Q: The target is a DUF1566 domain-containing protein from Xanthomonadales, with this sequence: MNAVAQGIAAPAARFMDNGDGTVTDTRSGLMWSKATMCEEEINQRQAEKLCAGLDLAGHTDWRQPTVDELFALADRTRTEPAIDTEAFPDTRSDWYWTSTITAWSSDSAWIVSFSYGDANDLRRVSGYAFVRAVRGVPAGQ

The starting binder is a nanobody, numbered sequentially along the chain: QLQLVESGGGLVQAGGSMRLSCAASRNIENFAMGWHRQAPGKQRELVAKIVIDLILYADSVKGRFTISRDNTKNTVYLQMNSLKVEDTAVYYCAARDLVTFESYWGQGTQVTVSS

Predicted starting complex, target first:
Amino acid sequence: MNAVAQGIAAPAARFMDNGDGTVTDTRSGLMWSKATMCEEEINQRQAEKLCAGLDLAGHTDWRQPTVDELFALADRTRTEPAIDTEAFPDTRSDWYWTSTITAWSSDSAWIVSFSYGDANDLRRVSGYAFVRAVRGVPAGQ
Amino acid sequence: QLQLVESGGGLVQAGGSMRLSCAASRNIENFAMGWHRQAPGKQRELVAKIVIDLILYADSVKGRFTISRDNTKNTVYLQMNSLKVEDTAVYYCAARDLVTFESYWGQGTQVTVSS
């Protein structure tokens, strides 16, 4: 017997495609760009500039995700790519930048792979990776 | 659908300048726009790309070529200075819709640089 069917409300789908190039993660309240933001791998400074300049779906507060935010986006029940591909069909099976600087070097930042959903670090200026933009849901502002 | 039409190509002497235009059939605000080129017998290669405020250039053209866009005219430009014989190629305008991920290509315009 499925407990959801016995009067417990069915869980809402985790990802809500807003139909405007954005996806809301209902678990975190974060809004993600549906696209990988550039077809080319770029360094982290370029990724910051791209996210900061983004005007998507009428929002201008886009940023790089932290390592915890991006790590939580990965779906480790899948591989290549390790993500919900219905929600994020434009995802490379490769490394993506985060804004989280490593504790051991200000020249390196954490990256998350969507091949298997693992994390590593990369040099911020000389390293190249993909980027997905995120924005936090504005508080009652 | 998006249609892209390149213009401005032709014959130019080495050291000269040329400006290519790419007219889009509708608003390009939510598109990644770029120029690619294909020389005879070679693979098509990226020349320049503009994604939001990010501009990227191939190393071979950096400092000589400038990409820009005018969203009010739905047009992307490639200003090519200090042209070299090795810049001879068919130049293609390309776009990728950041909402749908669909890619669109123009038919190309020939640029020939003579010595």

A: Every structure and binding outcome discussed here is computed rather than measured.

Q: What does I52G do to the binder?

A: It is expected to hurt badly. The binder's Ile52, in CDR2, rests against the target's Gly53 and Leu54, whereas the glycine mutant cannot be placed on the target reliably. Removing the side chain probably costs nonpolar contact and loosens the loop. The starting design remains the parent sequence.

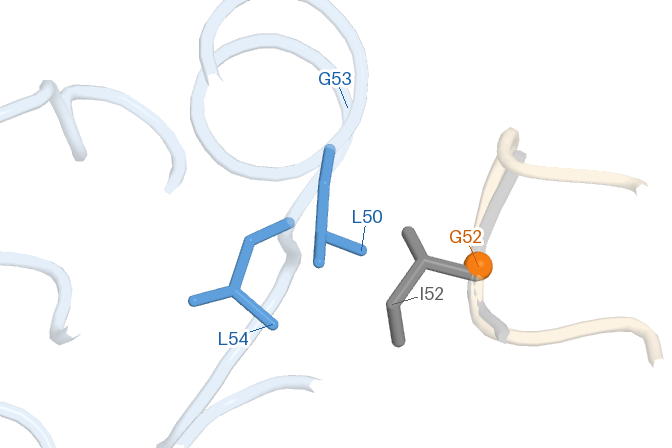
I52G is overlaid on the earlier pose near target Leu50, Gly53 and Leu54, with the old residue gray, the new one orange and the target's residues blue. In every panel, a dashed line is a polar contact in that particular model; a bond that most other predictions lack is treated as absent in the text.

Q: What about D53S, next door?

A: Predicted binding is weaker, so the swap is dropped. The binder's Asp53 only grazes the target's Gly53, yet with serine there is no dependable model of the complex. So faint a contact does not explain the loss.

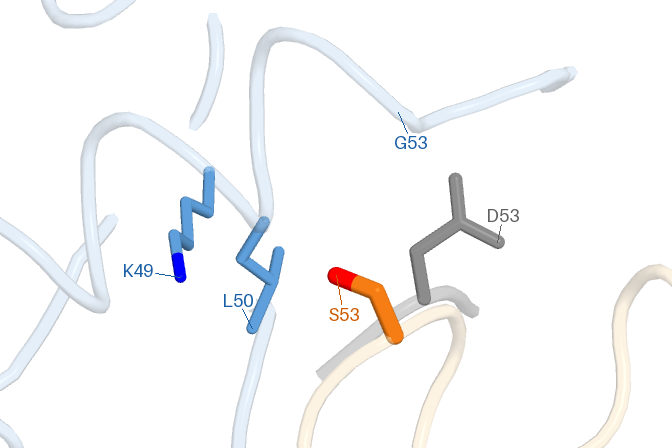
D53S is shown with target Lys49, Leu50 and Gly53.

Q: How does V51M/R96Y fare?

A: This mutant has much weaker predicted binding and is set aside. In the parent sequence, Val51 lies against the target's Leu50, while Arg96 in CDR3 forms salt bridges with the target's Glu39 and Asp90, despite the like charge of target Arg92 nearby. The mutant's placement is uncertain. Tyrosine cannot make those salt bridges and methionine needs more room than valine, but the two effects cannot be separated.

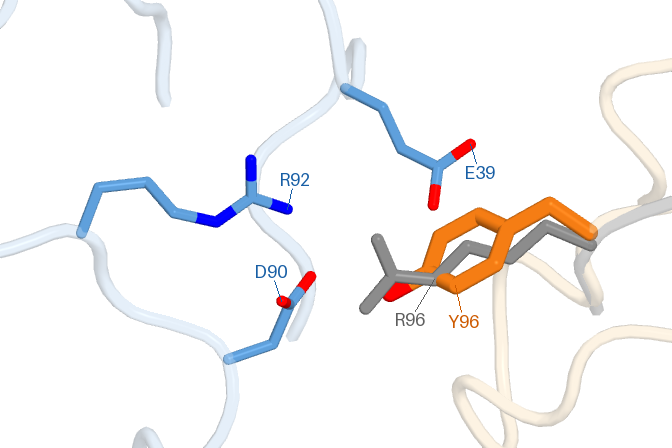
R96Y is overlaid on the earlier pose beside target Glu39, Asp90 and Arg92.

Q: And F101A?

A: That swap is expected to help greatly, and the mutant becomes the parent sequence. The binder's Phe101, in CDR3, touches the target's Lys34, Ala35, Pro89 and Asp90, and alanine keeps only the contact with Asp90. The bulky ring may fit this partly charged surface poorly and keep the loop from settling. Touching more residues need not mean fitting better.

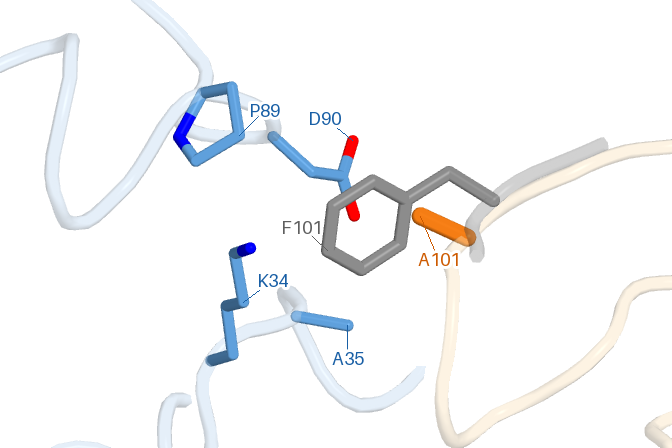
F101A is shown with target Lys34, Ala35, Pro89 and Asp90.

Q: What happens with E29K?

A: Predicted binding is stronger. The binder's Glu29, in CDR1, has no consistent contact with the target, but lysine forms a salt bridge with the target's Asp55. Putting a positive charge in place of a negative one near that acidic loop residue is the likely benefit. The parent sequence now carries E29K/F101A.

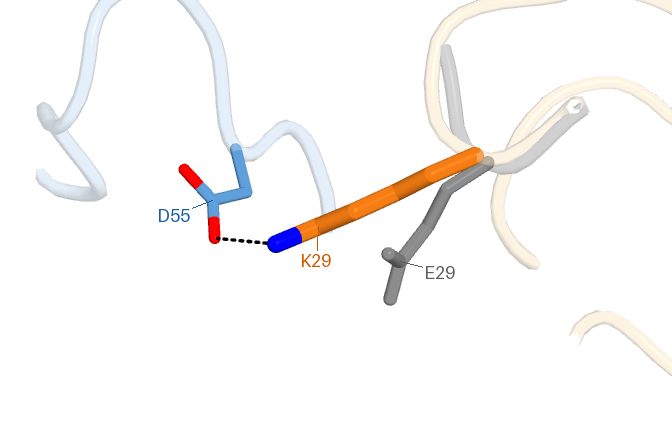
E29K is shown with target Asp55.

Q: How does R96K compare with that?

A: It is expected to hurt a great deal, so arginine stays. In the current parent sequence, Arg96 pairs with the target's Glu39 and Asp90 and also donates a hydrogen bond to the backbone of target Thr36. Lysine keeps the salt bridges but loses that bond. Charge alone therefore seems insufficient: arginine's flat, branched tip can donate hydrogen bonds over a wider span than lysine's single amino group.

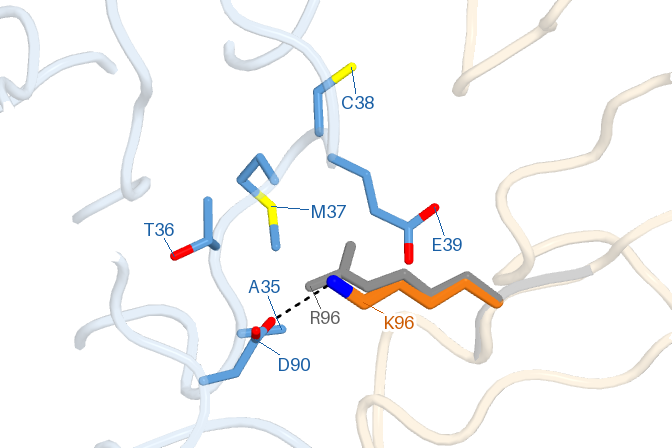
R96K is shown with target Ala35 through Glu39, and Asp90.

Q: What does I52L do?

A: Predicted binding is far weaker, and the swap is not kept. The binder's Ile52 meets the target's Gly53 and Leu54, while leucine meets target Leu50 and Leu54. The binder's Asn30 also gains a hydrogen bond to the backbone of target Asp55. These contacts do not readily account for so large a loss, though leucine branches farther from the backbone and may seat the loop differently.

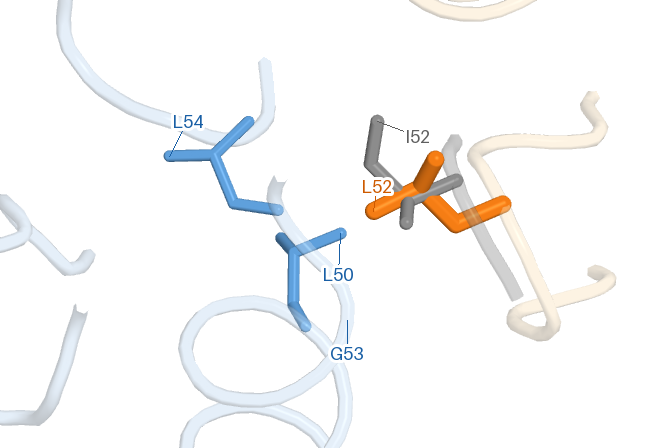
I52L is shown with target Leu50, Gly53 and Leu54.

Q: What does D53S do now that E29K/F101A is in place?

A: Once again it is expected to hurt, and it is left out. The binder's Asp53 brushes the target's Lys49 and Gly53. Serine settles against target Lys49 and hydrogen-bonds to its backbone, but the binder's own Lys49 loses its packing against target Glu40. The local gain may come at the cost of fit elsewhere.

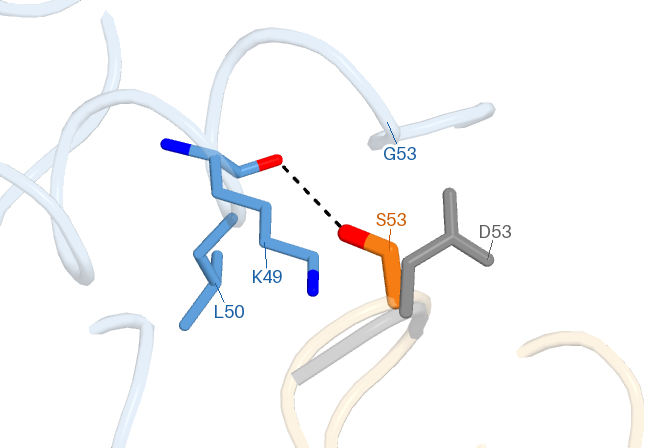
D53S is shown beside target Lys49, Leu50 and Gly53.

Q: And D53T?

A: Threonine also weakens predicted binding, leaving the parent sequence unchanged. It rests against the target's Lys49 more fully than aspartate does, and the binder's Ile52 gains contact with target Leu50. As with serine, however, the binder's Lys49 no longer lies against target Glu40, which suggests a similar trade.

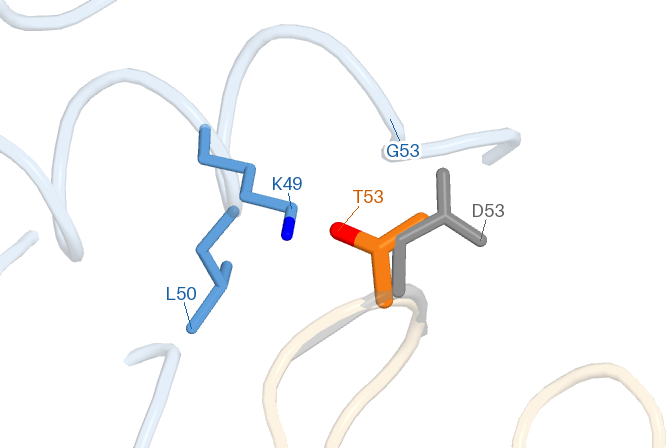
D53T is shown with target Lys49, Leu50 and Gly53.

Q: What comes of N30H/A101N?

A: The pair is expected to hurt severely and is discarded. The binder's His30 skims the target's Asp55 just as Asn30 does, and its Asn101 touches target Asp90 as Ala101 does. Farther away, the binder's Lys49 loses its packing against target Glu40. Both swaps add bulk and might shift the binder, but the contacts say little about why the loss is so large or which swap causes it.

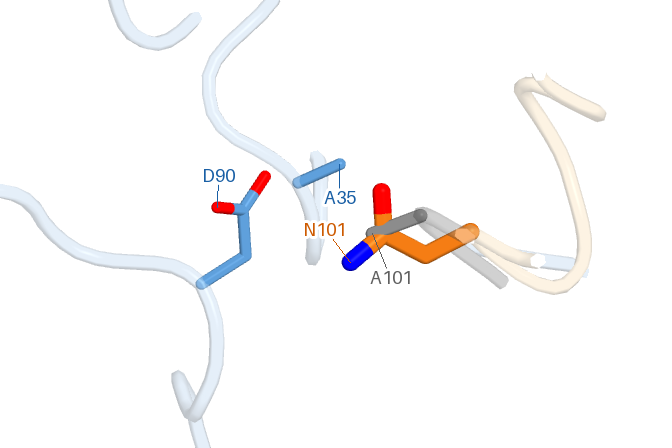
A101N is shown with target Ala35 and Asp90.

Q: How about V51L/D53S?

A: Predicted binding is weaker, so neither swap carries forward. The binder's Leu51 keeps valine's contact with target Leu50 and reaches target Cys38 too. Its Ser53 hydrogen-bonds to the backbone of target Lys49, and its Ile52 picks up target Leu50. The added contacts bring no net benefit. Since D53S is unfavorable alone, the loss cannot be pinned on leucine.

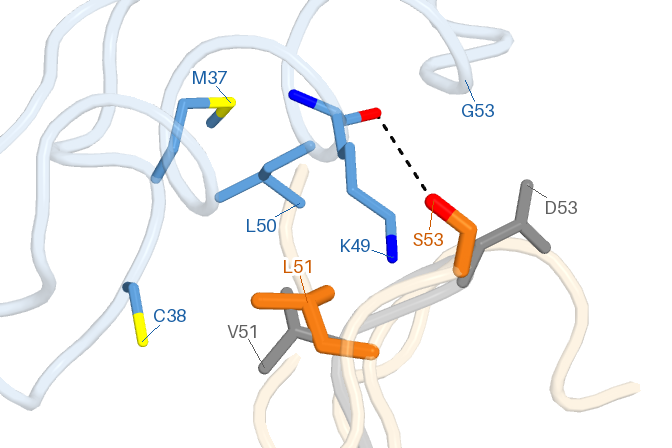
V51L/D53S is shown with target Met37, Cys38, Lys49, Leu50 and Gly53.

Q: What is the effect of K49H/D53A?

A: It makes predicted binding much weaker, and the parent sequence stands. The binder's Lys49, in CDR2, normally forms salt bridges with the target's Glu39 and Glu40. The mutant adopts a different pose, with its His49 against target Leu54 and Asp55 and hydrogen-bonded to the backbone of target Gly53 and Asp55. Its Ala53 has no lasting contact. Histidine is shorter than lysine and mostly uncharged, so a lost charge anchor could explain the move, although D53A may contribute.

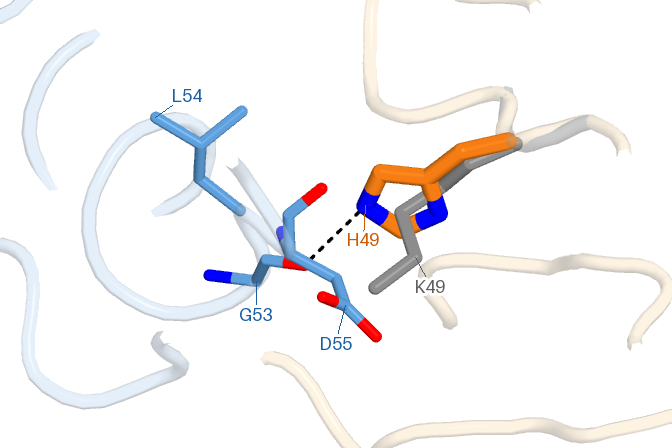
K49H is shown with target Gly53, Leu54 and Asp55, with the old binder overlaid on the new pose.

Q: And K49A by itself?

A: This is expected to hurt, so lysine is retained. Alanine makes no regular contact with the target, giving up the salt bridges to target Glu39 and Glu40 along with the packing against the latter. This single swap supports the idea that the acidic patch favors a long, positive side chain.

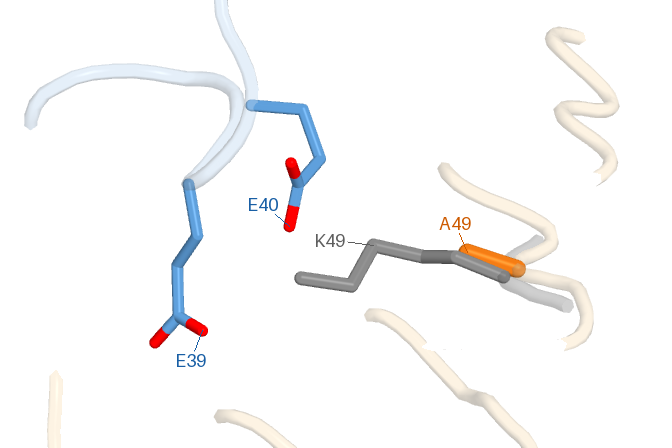
K49A is shown with target Glu39 and Glu40.

Q: What does N30Y give?

A: Far weaker predicted binding, and the swap is rejected. The binder's Asn30 makes only glancing contact with the target's Asp55, whereas tyrosine lies against it. That alone does not explain the result. One possibility is that a large ring suits this charged loop poorly, perhaps by screening the aspartate from water.

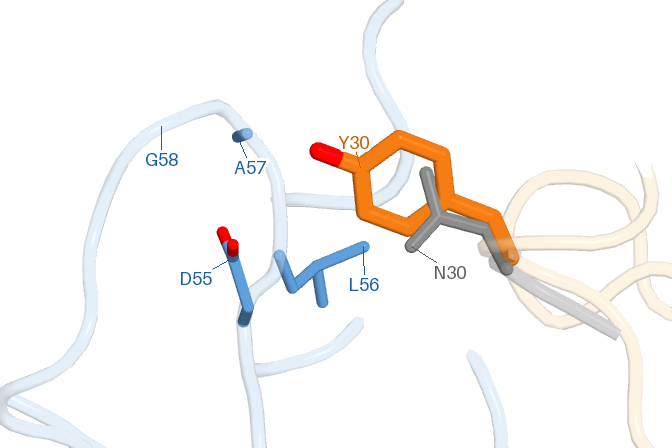
N30Y is shown with target Asp55, Leu56, Ala57 and Gly58.

Q: How does I52A/D53N do?

A: Together these swaps are expected to help, and both enter the parent sequence. The binder's Ala52 keeps isoleucine's contacts with target Gly53 and Leu54, and its Asn53 sits against target Gly53, which aspartate only brushes. The gain comes even though the binder's Leu56 loses contact with target Glu40 and its Arg96 loses the salt bridge to target Glu39. A smaller side chain beside a neutral one may let CDR2 fit the end of the target's helix more closely, but neither swap is tested alone, so the credit belongs to the pair.

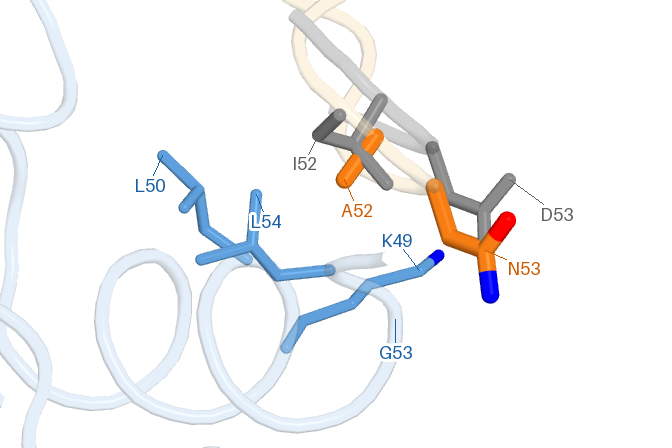
I52A/D53N is shown with target Lys49, Leu50, Gly53 and Leu54.

Q: Which design comes out best overall?

A: The mutant carrying E29K/I52A/D53N/F101A. Its predicted binding is much stronger than the starting design's, and its interface is modelled with confidence. Its sequence is: QLQLVESGGGLVQAGGSMRLSCAASRNIKNFAMGWHRQAPGKQRELVAKIVANLILYADSVKGRFTISRDNTKNTVYLQMNSLKVEDTAVYYCAARDLVTAESYWGQGTQVTVSS

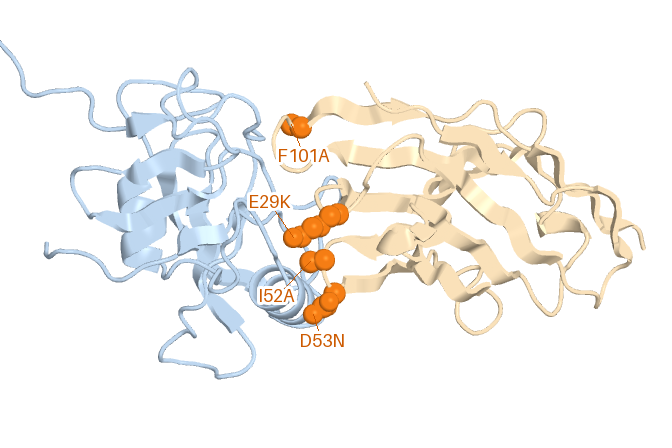
The whole final complex is shown with the target pale blue, the binder pale orange and the side chains changed by E29K/I52A/D53N/F101A as orange spheres.

Q: What does this target want from a binder?

A: The predictions favor positive side chains facing its acidic loops. The binder's Lys29 pairs with target Asp55, and its Lys49 with target Glu39 and Glu40. At binder position 96 they prefer arginine, which pairs with target Asp90, lies against target Glu39 and bonds to the backbone of target Thr36.

Alongside those charges, the favored design has nonpolar contacts. The binder's Val51 meets target Leu50, its Leu54 meets target Ile42, Gln46 and Leu50, and its Leu56 meets target Ile42. Its framework Leu46 touches target Glu40, its Val99 touches target Asp20 and Gly21, and its Ser103 adds a hydrogen bond to target Glu39, though no single swap tests any of these positions.

Elsewhere on the binder, the predictions favor compact residues: alanine at 101, asparagine at 30, and alanine at 52 together with asparagine at 53. They argue against a large ring at 30 or 101, glycine or leucine at 52, serine or threonine at 53, removing the charge at 49, and treating lysine as a substitute for Arg96.